Scientist: The target is dihydroneopterin aldolase from Nisaea: MARDRIGDNVTSLDVVRESAANPERQPSYTVKIRDLVLNMFIGVHEFEKAKPQRVKVSVELTLDYPEEGIGNHYSRVFCYETFIGRIRMIAEAGHVLLVEGFAERICDLAFDDRRIRAVKVEVEKLDIFSDAAGVGTLIEKFRPQD

The starting minibinder is: GLSKAEEKEMRRLLAEMKKEMKAEDYDAVLALPREFEKKFGGKNLAAYAPEIEKFYKDLVDIHLDNYDKDNQ

Computed backbone of the complex, before any changes:
Amino acid sequence: MARDRIGDNVTSLDVVRESAANPERQPSYTVKIRDLVLNMFIGVHEFEKAKPQRVKVSVELTLDYPEEGIGNHYSRVFCYETFIGRIRMIAEAGHVLLVEGFAERICDLAFDDRRIRAVKVEVEKLDIFSDAAGVGTLIEKFRPQD
Amino acid sequence: GLSKAEEKEMRRLLAEMKKEMKAEDYDAVLALPREFEKKFGGKNLAAYAPEIEKFYKDLVDIHLDNYDKDNQ
């Protein structure tokens, strides 16, 4: 009796600590914006400063799944209409120098919503090479720790 | 830039989006960004960018407030 550990309390505590420390075990869901095409001024070439070109944006947002579920509660989902509006505002606010900078700014917008765990952004110029479907970047970011 | 009439309409739509998000009228919240794009898409909005960005950030905050209330 005195040599027995108080039994399974260690196991229960370890499970609780593991669940709290392991984000891969927390439920999540994904919002996808696929192939949003923008007509915008972007790039470093002089001909790119002279007229807009087609830019394709794809976004994948990973959000914490609400413990009470989503159901029909719009407050519990990400508002992609507002988010797309913010992306369009970047495109319409003037010349953007780099596709990488555009992708970074889109990531930063996403993290204004604290429910977002991670964001993946793909930005491609569609008109720069006649023999390529697109050229651009893919950036993935995770929410910084507090 | 925008004419004075266009500036007024832009600000009216932005204010309406905030109002309807706060009222949780999500049919309006979904429709108003599309109306904004229809009226102002392709226009040079650079002079208004800080104002519009602050406004969209306010919308995110209002939506999160709605989320917080719904989870109590």
């Amino acid at each position: 009796m005195a040599r027995d550990r108080i039994g399974d309390n260690v196991t229960s505590l370890d499970v609780v600590r593991e669940s709290a420390a392991n984000p891969e075990r927390q439920p999540s869901y994904t919002v996808k914006i696929r192939d949003l095409v923008l007509n915008m001024f972007i790039g470093v070439h002089e001909f790119e400063k002279a007229k807009p070109q087609r830019v394709k944006v794809s976004v994948e947002l990973t959000l914490d799944y609400p413990e009470e579920g989503i159901g029909n509660h719009y407050s519990r989902v990400f508002c992609y209409e507002t988010f797309i509006g913010r992306i369009r505002m970047i495109a319409e606010a003037g010349h953007v120098l780099l596709v990488e900078g555009f992708a970074e700014r889109i990531c930063d917008l996403a993290f204004d919503d604290r429910r977002i765990r991670a964001v993946k952004v793909e930005v491609e110029k569609l008109d720069i090479f006649s023999d390529a479907a697109g050229v651009g970047t893919l950036i993935e970011k995770f929410r910084p720790q507090d | 830039g925008l004419s004075k009439a266009e500036e007024k309409e832009m600000r009216r739509l932005l204010a309406e989006m905030k109002k309807e998000m706060k009222a949780e009228d999500y049919d309006a919240v979904l429709a108003l960004p599309r109306e904004f794009e229809k009226k102002f898409g392709g226009k040079n909005l650079a002079a208004y960018a800080p104002e519009i960005e602050k406004f969209y950030k306010d919308l995110v905050d209002i939506h999160l407030d709605n989320y917080d209330k719904d989870n109590q």

Every structure and binding outcome here is computed, not measured.

Say what the binder mutations V29F and Y56F do to the interaction with the target.

Colleague: They tighten the predicted interaction, so this variant becomes the template, the design that further mutations build on. In helix 2, V29 only grazes target C79, whereas F29 rests against it. In helix 3, losing the hydroxyl at 56 keeps target G85 and R86 in contact and exchanges T82 for M89. Better hydrophobic packing may explain the gain, but neither mutation can take the credit alone.

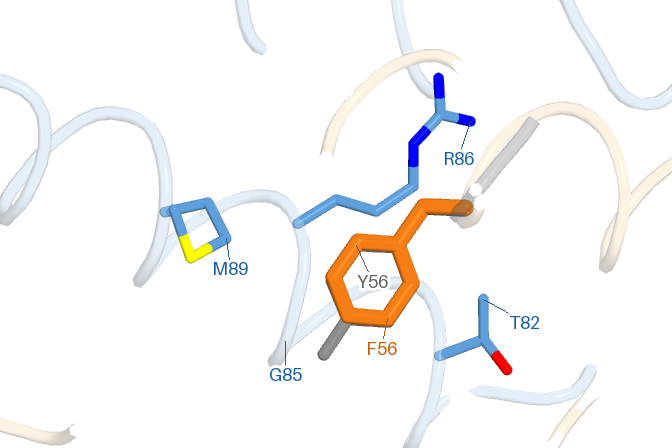
Y56F beside target T82, G85, R86 and M89, with the old side chain gray, the new one orange and target residues blue. Dashes in these pictures mark polar contacts in a single prediction; a bond that most other predictions lack is treated as absent in the text.

Scientist: Should the combination of P33M, E37Q and F56H be avoided?

Colleague: No, it boosts predicted binding and becomes the template. M33 reaches target E81, where proline has no stable contact. Q37 hydrogen-bonds to target R88 and removes a negative charge near target E92, plausibly easing repulsion. H56 still lies against target G85 and R86.

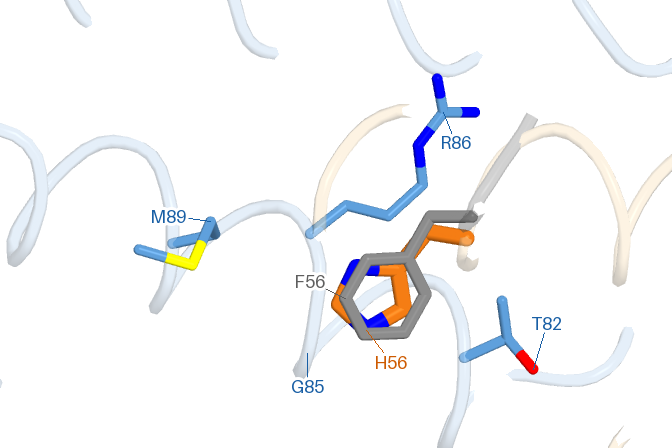
F56H beside target T82, G85, R86 and M89.

Scientist: Is Q37V with L45V and D68G a gain-of-affinity step?

Colleague: No, it greatly reduces predicted affinity. V37 touches target M89 but cannot hydrogen-bond to R88, and G68 gives up a salt bridge to target R114. Binder loop residue 45 loses its light contact with target M89 and E92. The lost polar links may matter most, though the mutations are not separated.

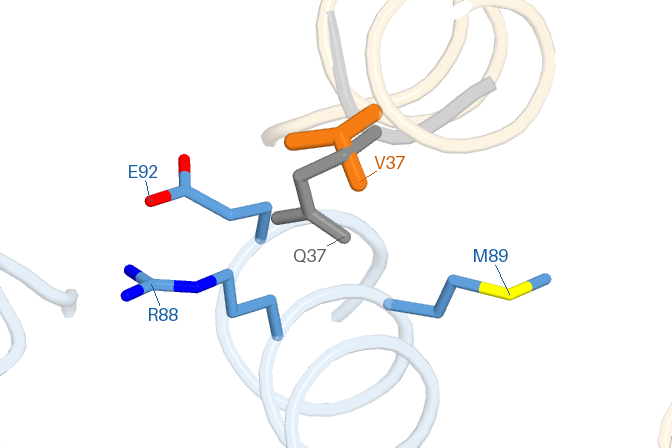
Q37V near target R88, M89 and E92, with the old binder overlaid on the new pose.

Scientist: How does F29L fare compared with the template?

Colleague: It fares far worse in the prediction. Leucine loses the ring's contact with target C79, and a new salt bridge between binder R34 and target E81 does not compensate. Since valine also barely reaches C79, the larger ring seems to fill a gap.

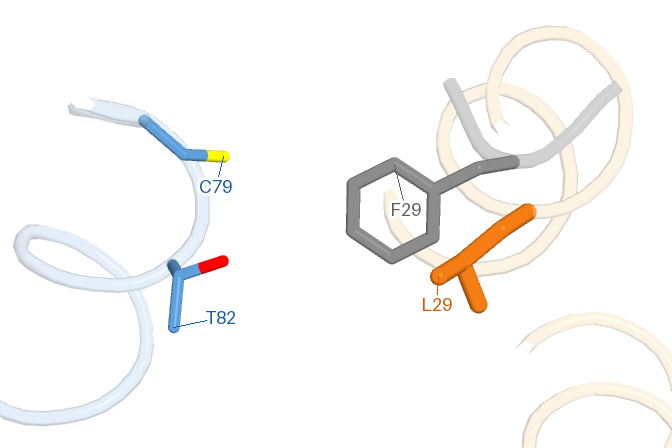
F29L beside target C79 and T82.

Scientist: Claim: Q37Y and the template bind about equally. True or false?

Colleague: False; the variant is predicted to bind worse. Tyrosine trades the hydrogen bond to target R88 for glancing contacts with E81, G85 and R88, while binder M33 leaves target E81. A flexible amide probably suits this charged patch better than a rigid ring.

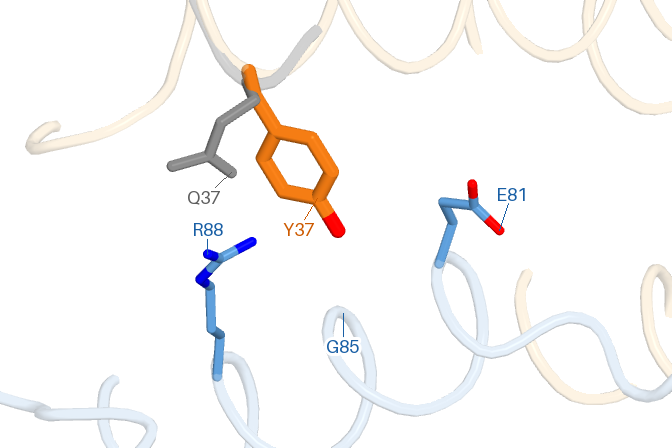
Q37Y beside target E81, G85 and R88.

Scientist: Classify binding after F29Y, V60A and D68S as increased, decreased or unchanged.

Colleague: Sharply decreased, with no reliable bound arrangement predicted. In the template, F29 meets target C79, V60 meets target D112 and D113, and D68 pairs with target R114. Adding a hydroxyl and shortening two side chains could disturb any of these.

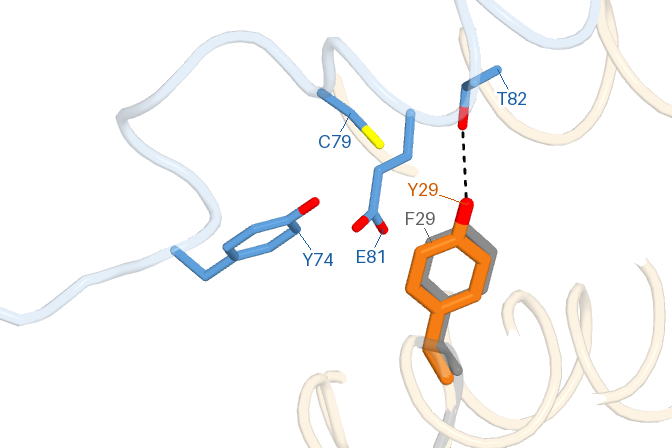
F29Y near target Y74, C79, E81 and T82.

Scientist: Say what I52A does to the interaction.

Colleague: It loosens the modelled interaction so much that the binder's placement becomes uncertain. I52 in helix 3 sits against target M89. Alanine is probably too short to preserve that hydrophobic contact.

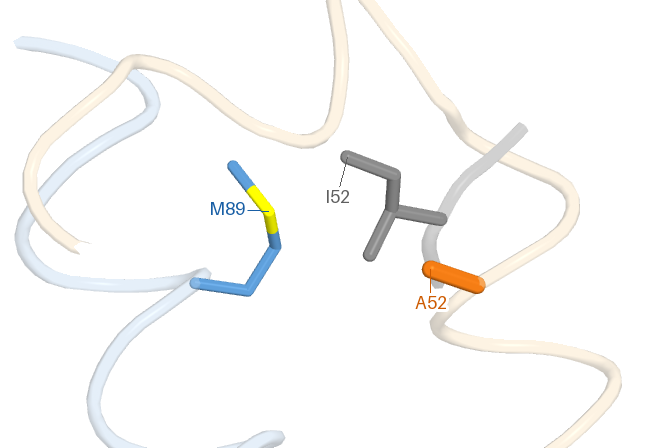
I52A near target M89, with the variant overlaid on the template's pose.

Scientist: Should M33K with K57Y and N71K be avoided?

Colleague: Yes, predicted binding drops steeply, and no convincing complex emerges. The original side chains touch target E81, D112 and E68, respectively. Lysines near the two glutamates look attractive, but K57Y removes a positive charge beside the aspartate. The contacts do not settle which mutation is responsible.

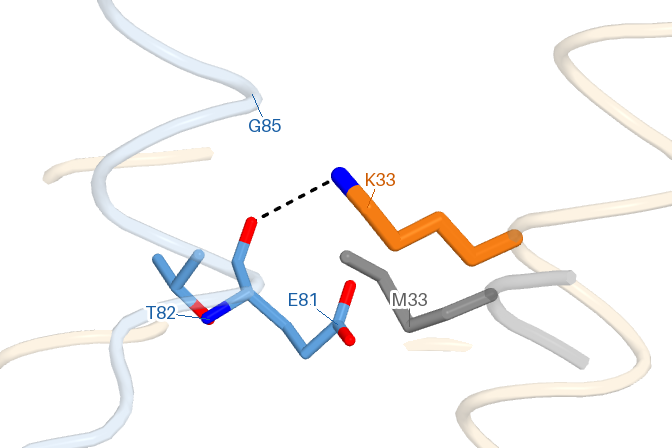
M33K near target E81, T82 and G85.

Scientist: Are Y26H and L64Y a gain-of-affinity pair?

Colleague: No, expected affinity falls greatly, leaving no dependable binding mode. Binder Y26 lies against target Y74, and binder L64 against target D113 and R115. A smaller, more polar ring at 26 or a bulkier residue at 64 could spoil the fit.

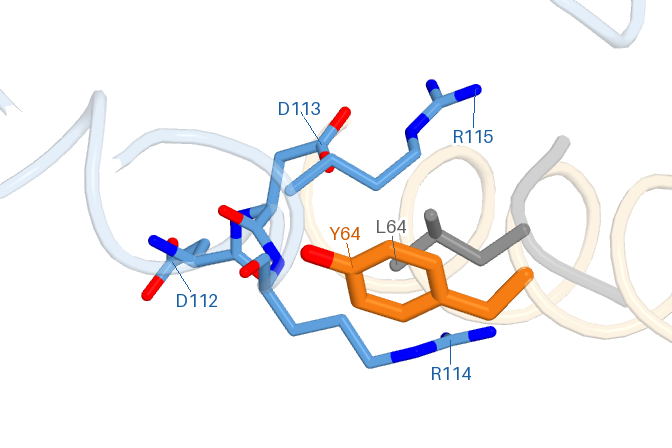
L64Y near target D112 through R115, with the variant overlaid on the template's pose.

Scientist: Briefly, how does Y26L with L64F fare against the template?

Colleague: Far worse, and the prediction again cannot place the binder reliably. Both replacements are hydrophobic, which suggests that oiliness alone cannot preserve the packing against target Y74, D113 and R115. Shape may matter at either position.

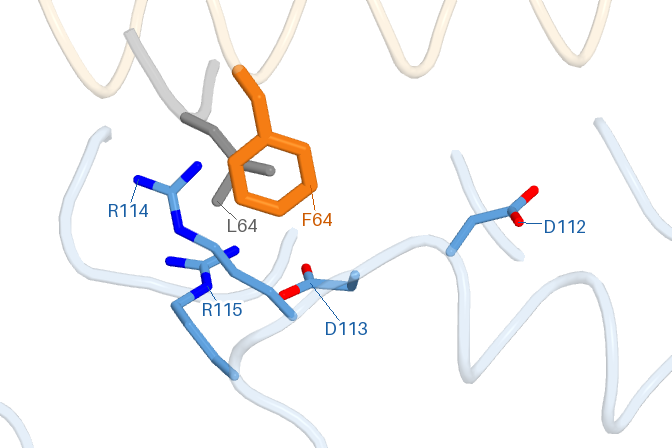
L64F near target D112, D113, R114 and R115.

Scientist: Claim: L64K and the template bind about equally. True or false?

Colleague: False; computed binding is far worse, with no settled pose. Lysine might seem a partner for target D113, but leucine also contacts target R115. Losing the branched hydrophobic shape and bringing a positive charge near that arginine may both hurt.

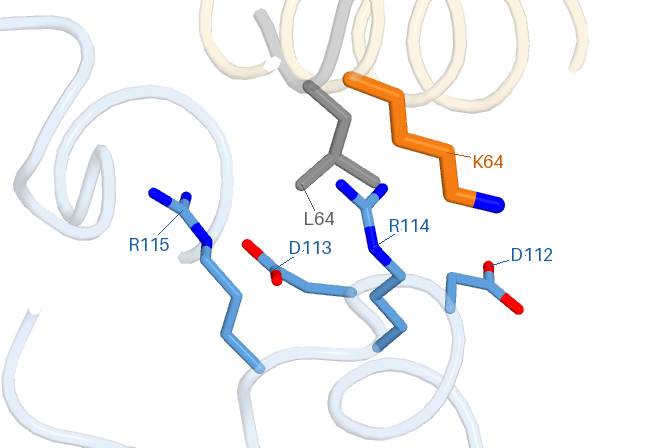
L64K near target D112 through R115, with the variant overlaid on the template's pose.

Scientist: Classify the effect of Y26F on binding.

Colleague: Greatly decreased in the prediction. The ring still meets target Y74, but binder L30 loses contact with that residue and binder H63 loses its hydrogen bond to Y74's backbone. The bond from Q37 to target R88 also goes. The hydroxyl may help position the binder, although its own contacts do not show how.

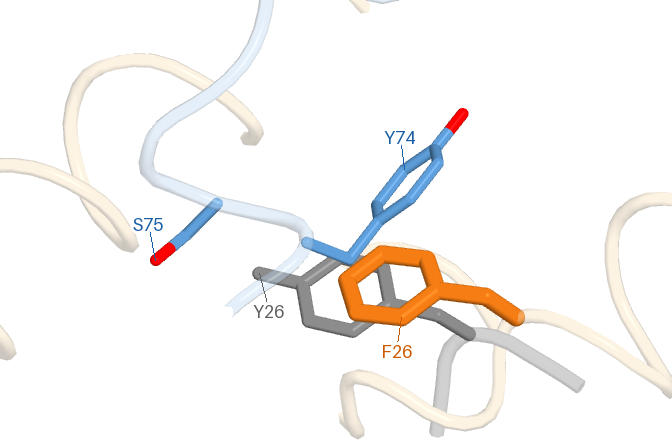
Y26F beside target Y74 and S75.

Scientist: Say what L30V does to the interaction.

Colleague: Nothing notable; the predicted interaction holds, and the template keeps L30. The shorter valine in helix 2 retains target E81 but loses Y74. Hydrogen bonds to target R88 and the Y74 backbone disappear too, perhaps offset by a new salt bridge from binder R34 to target E81.

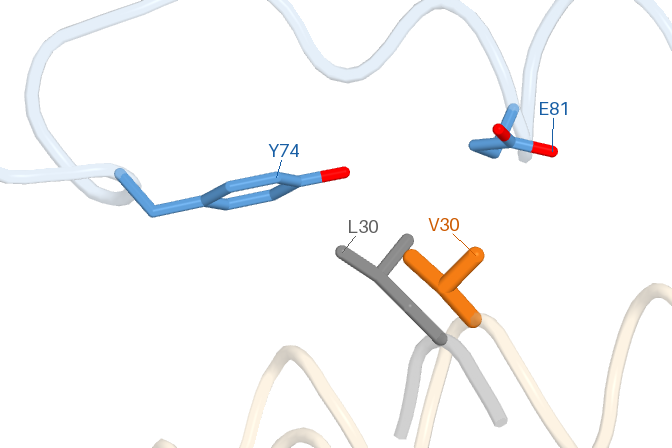
L30V beside target Y74 and E81.

Scientist: Should I52L with H63Y be avoided?

Colleague: Yes, predicted binding drops heavily, without a trustworthy pose. H63 in helix 3 hydrogen-bonds to the backbone of target Y74 and V77 while nestling against Y74, S75 and C79. Tyrosine probably cannot reproduce that geometry, though I52L could also disturb packing on target M89.

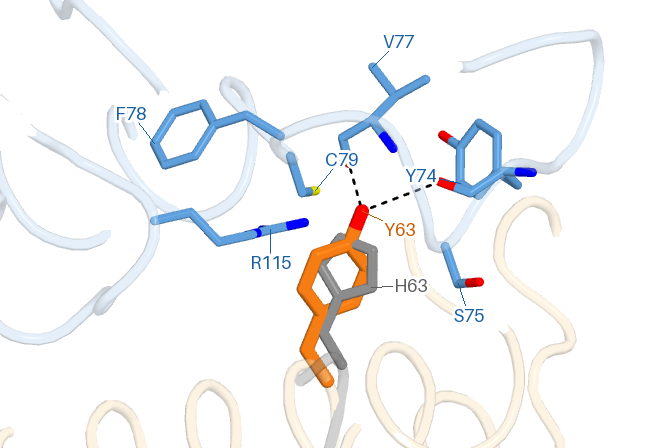
H63Y near target Y74, S75, V77, F78, C79 and R115.

Scientist: Is H56F a gain-of-affinity mutation?

Colleague: Yes, predicted affinity improves, and this becomes the template. Both rings contact target G85 and R86, but phenylalanine may better cover the surface left open by glycine. The earlier gain that included F56H therefore probably comes from P33M, E37Q or both, although M33 now loses contact with target E81.

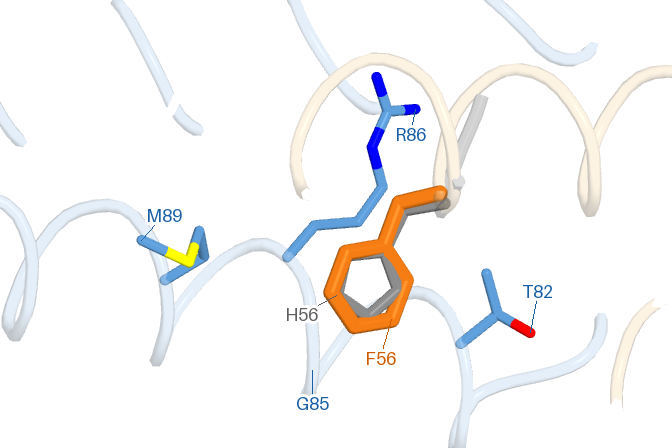
H56F beside target T82, G85, R86 and M89.

Scientist: How does A46V with Y67D fare compared with this template?

Colleague: About equally in the prediction, so neither is kept. Binder residue 46 touches target A93 either way. Y67 lies along target S75, R76 and R115, whereas aspartate keeps S75 and forms a salt bridge with R115. Charge pairing may make up for the lost packing.

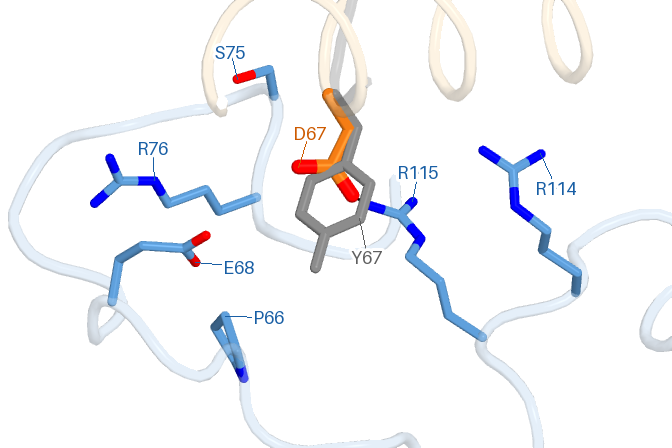
Y67D near target S75, R76, R114 and R115.

Scientist: Claim: L64F alone and the template bind about equally. True or false?

Colleague: False; modelled binding is far worse. The ring contacts target R114 and R115 instead of D113 and R115. Binder D68 loses its salt bridge to target R114, and binder H63 loses contact with target S75. The extra bulk seems to disrupt its neighbors.

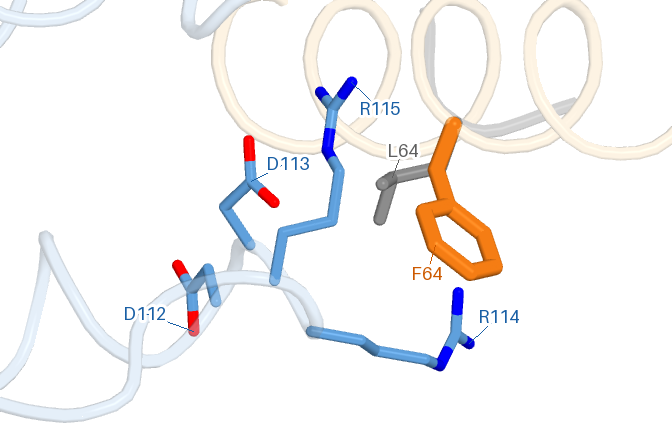
L64F beside target D112, D113, R114 and R115.

Scientist: Classify binding after V60I and D70A as increased, decreased or unchanged.

Colleague: Decreased, as computed, so the template stays. I60 touches the same target residues as valine: R86, D112 and D113. A70 loses the hydrogen bond to target S75. Binder E53 gains a salt bridge with target R86 but also approaches the like-charged D112. The lost bond, repulsion or crowding at 60 could each contribute.

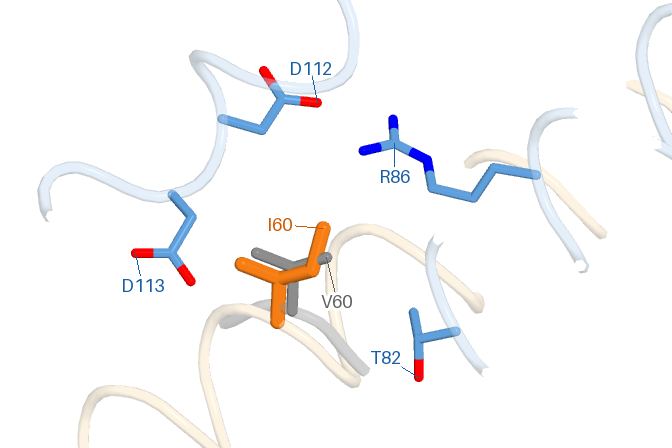
V60I beside target T82, R86, D112 and D113.

Scientist: Which design is best overall?

Colleague: The one carrying V29F, P33M, E37Q and Y56F. It is predicted to bind far better than the start, with a confidently modelled interface: GLSKAEEKEMRRLLAEMKKEMKAEDYDAFLALMREFQKKFGGKNLAAYAPEIEKFFKDLVDIHLDNYDKDNQ

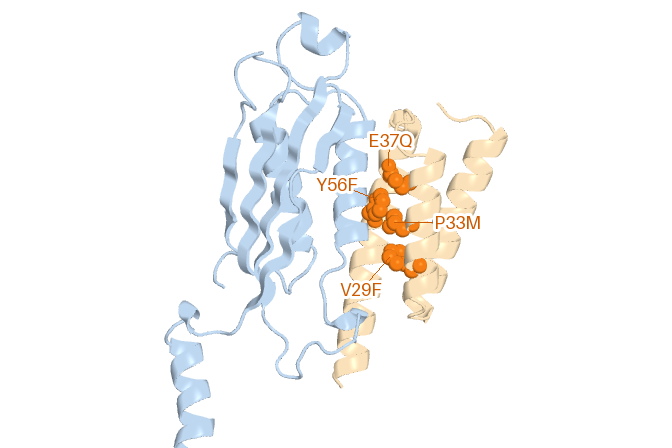
The final complex, with the target pale blue, the binder pale orange and side chains that differ from the start as orange spheres.

Scientist: What does this target want from a binder?

Colleague: The predictions favor closely fitted packing from helices 2 and 3, supported by polar links. Single mutations favor tyrosine at 26 against target Y74, phenylalanine at 29 against target C79, and phenylalanine at 56 over target G85 and R86. They also support isoleucine at 52 on target M89, leucine at 64 against target D113 and R115, and glutamine at 37 bonding to target R88.

With less certainty, because the evidence comes from combined mutations, they favor keeping binder V60 for packing, H63 for its bonds to the target backbone, D68 for target R114 and D70 for target S75. Binder positions 30, 46 and 67 tolerate the replacements tried.

The predictions disfavor shrinking 29 or 52, removing the hydroxyl at 26, putting tyrosine at 37, and placing an aromatic ring or lysine at 64.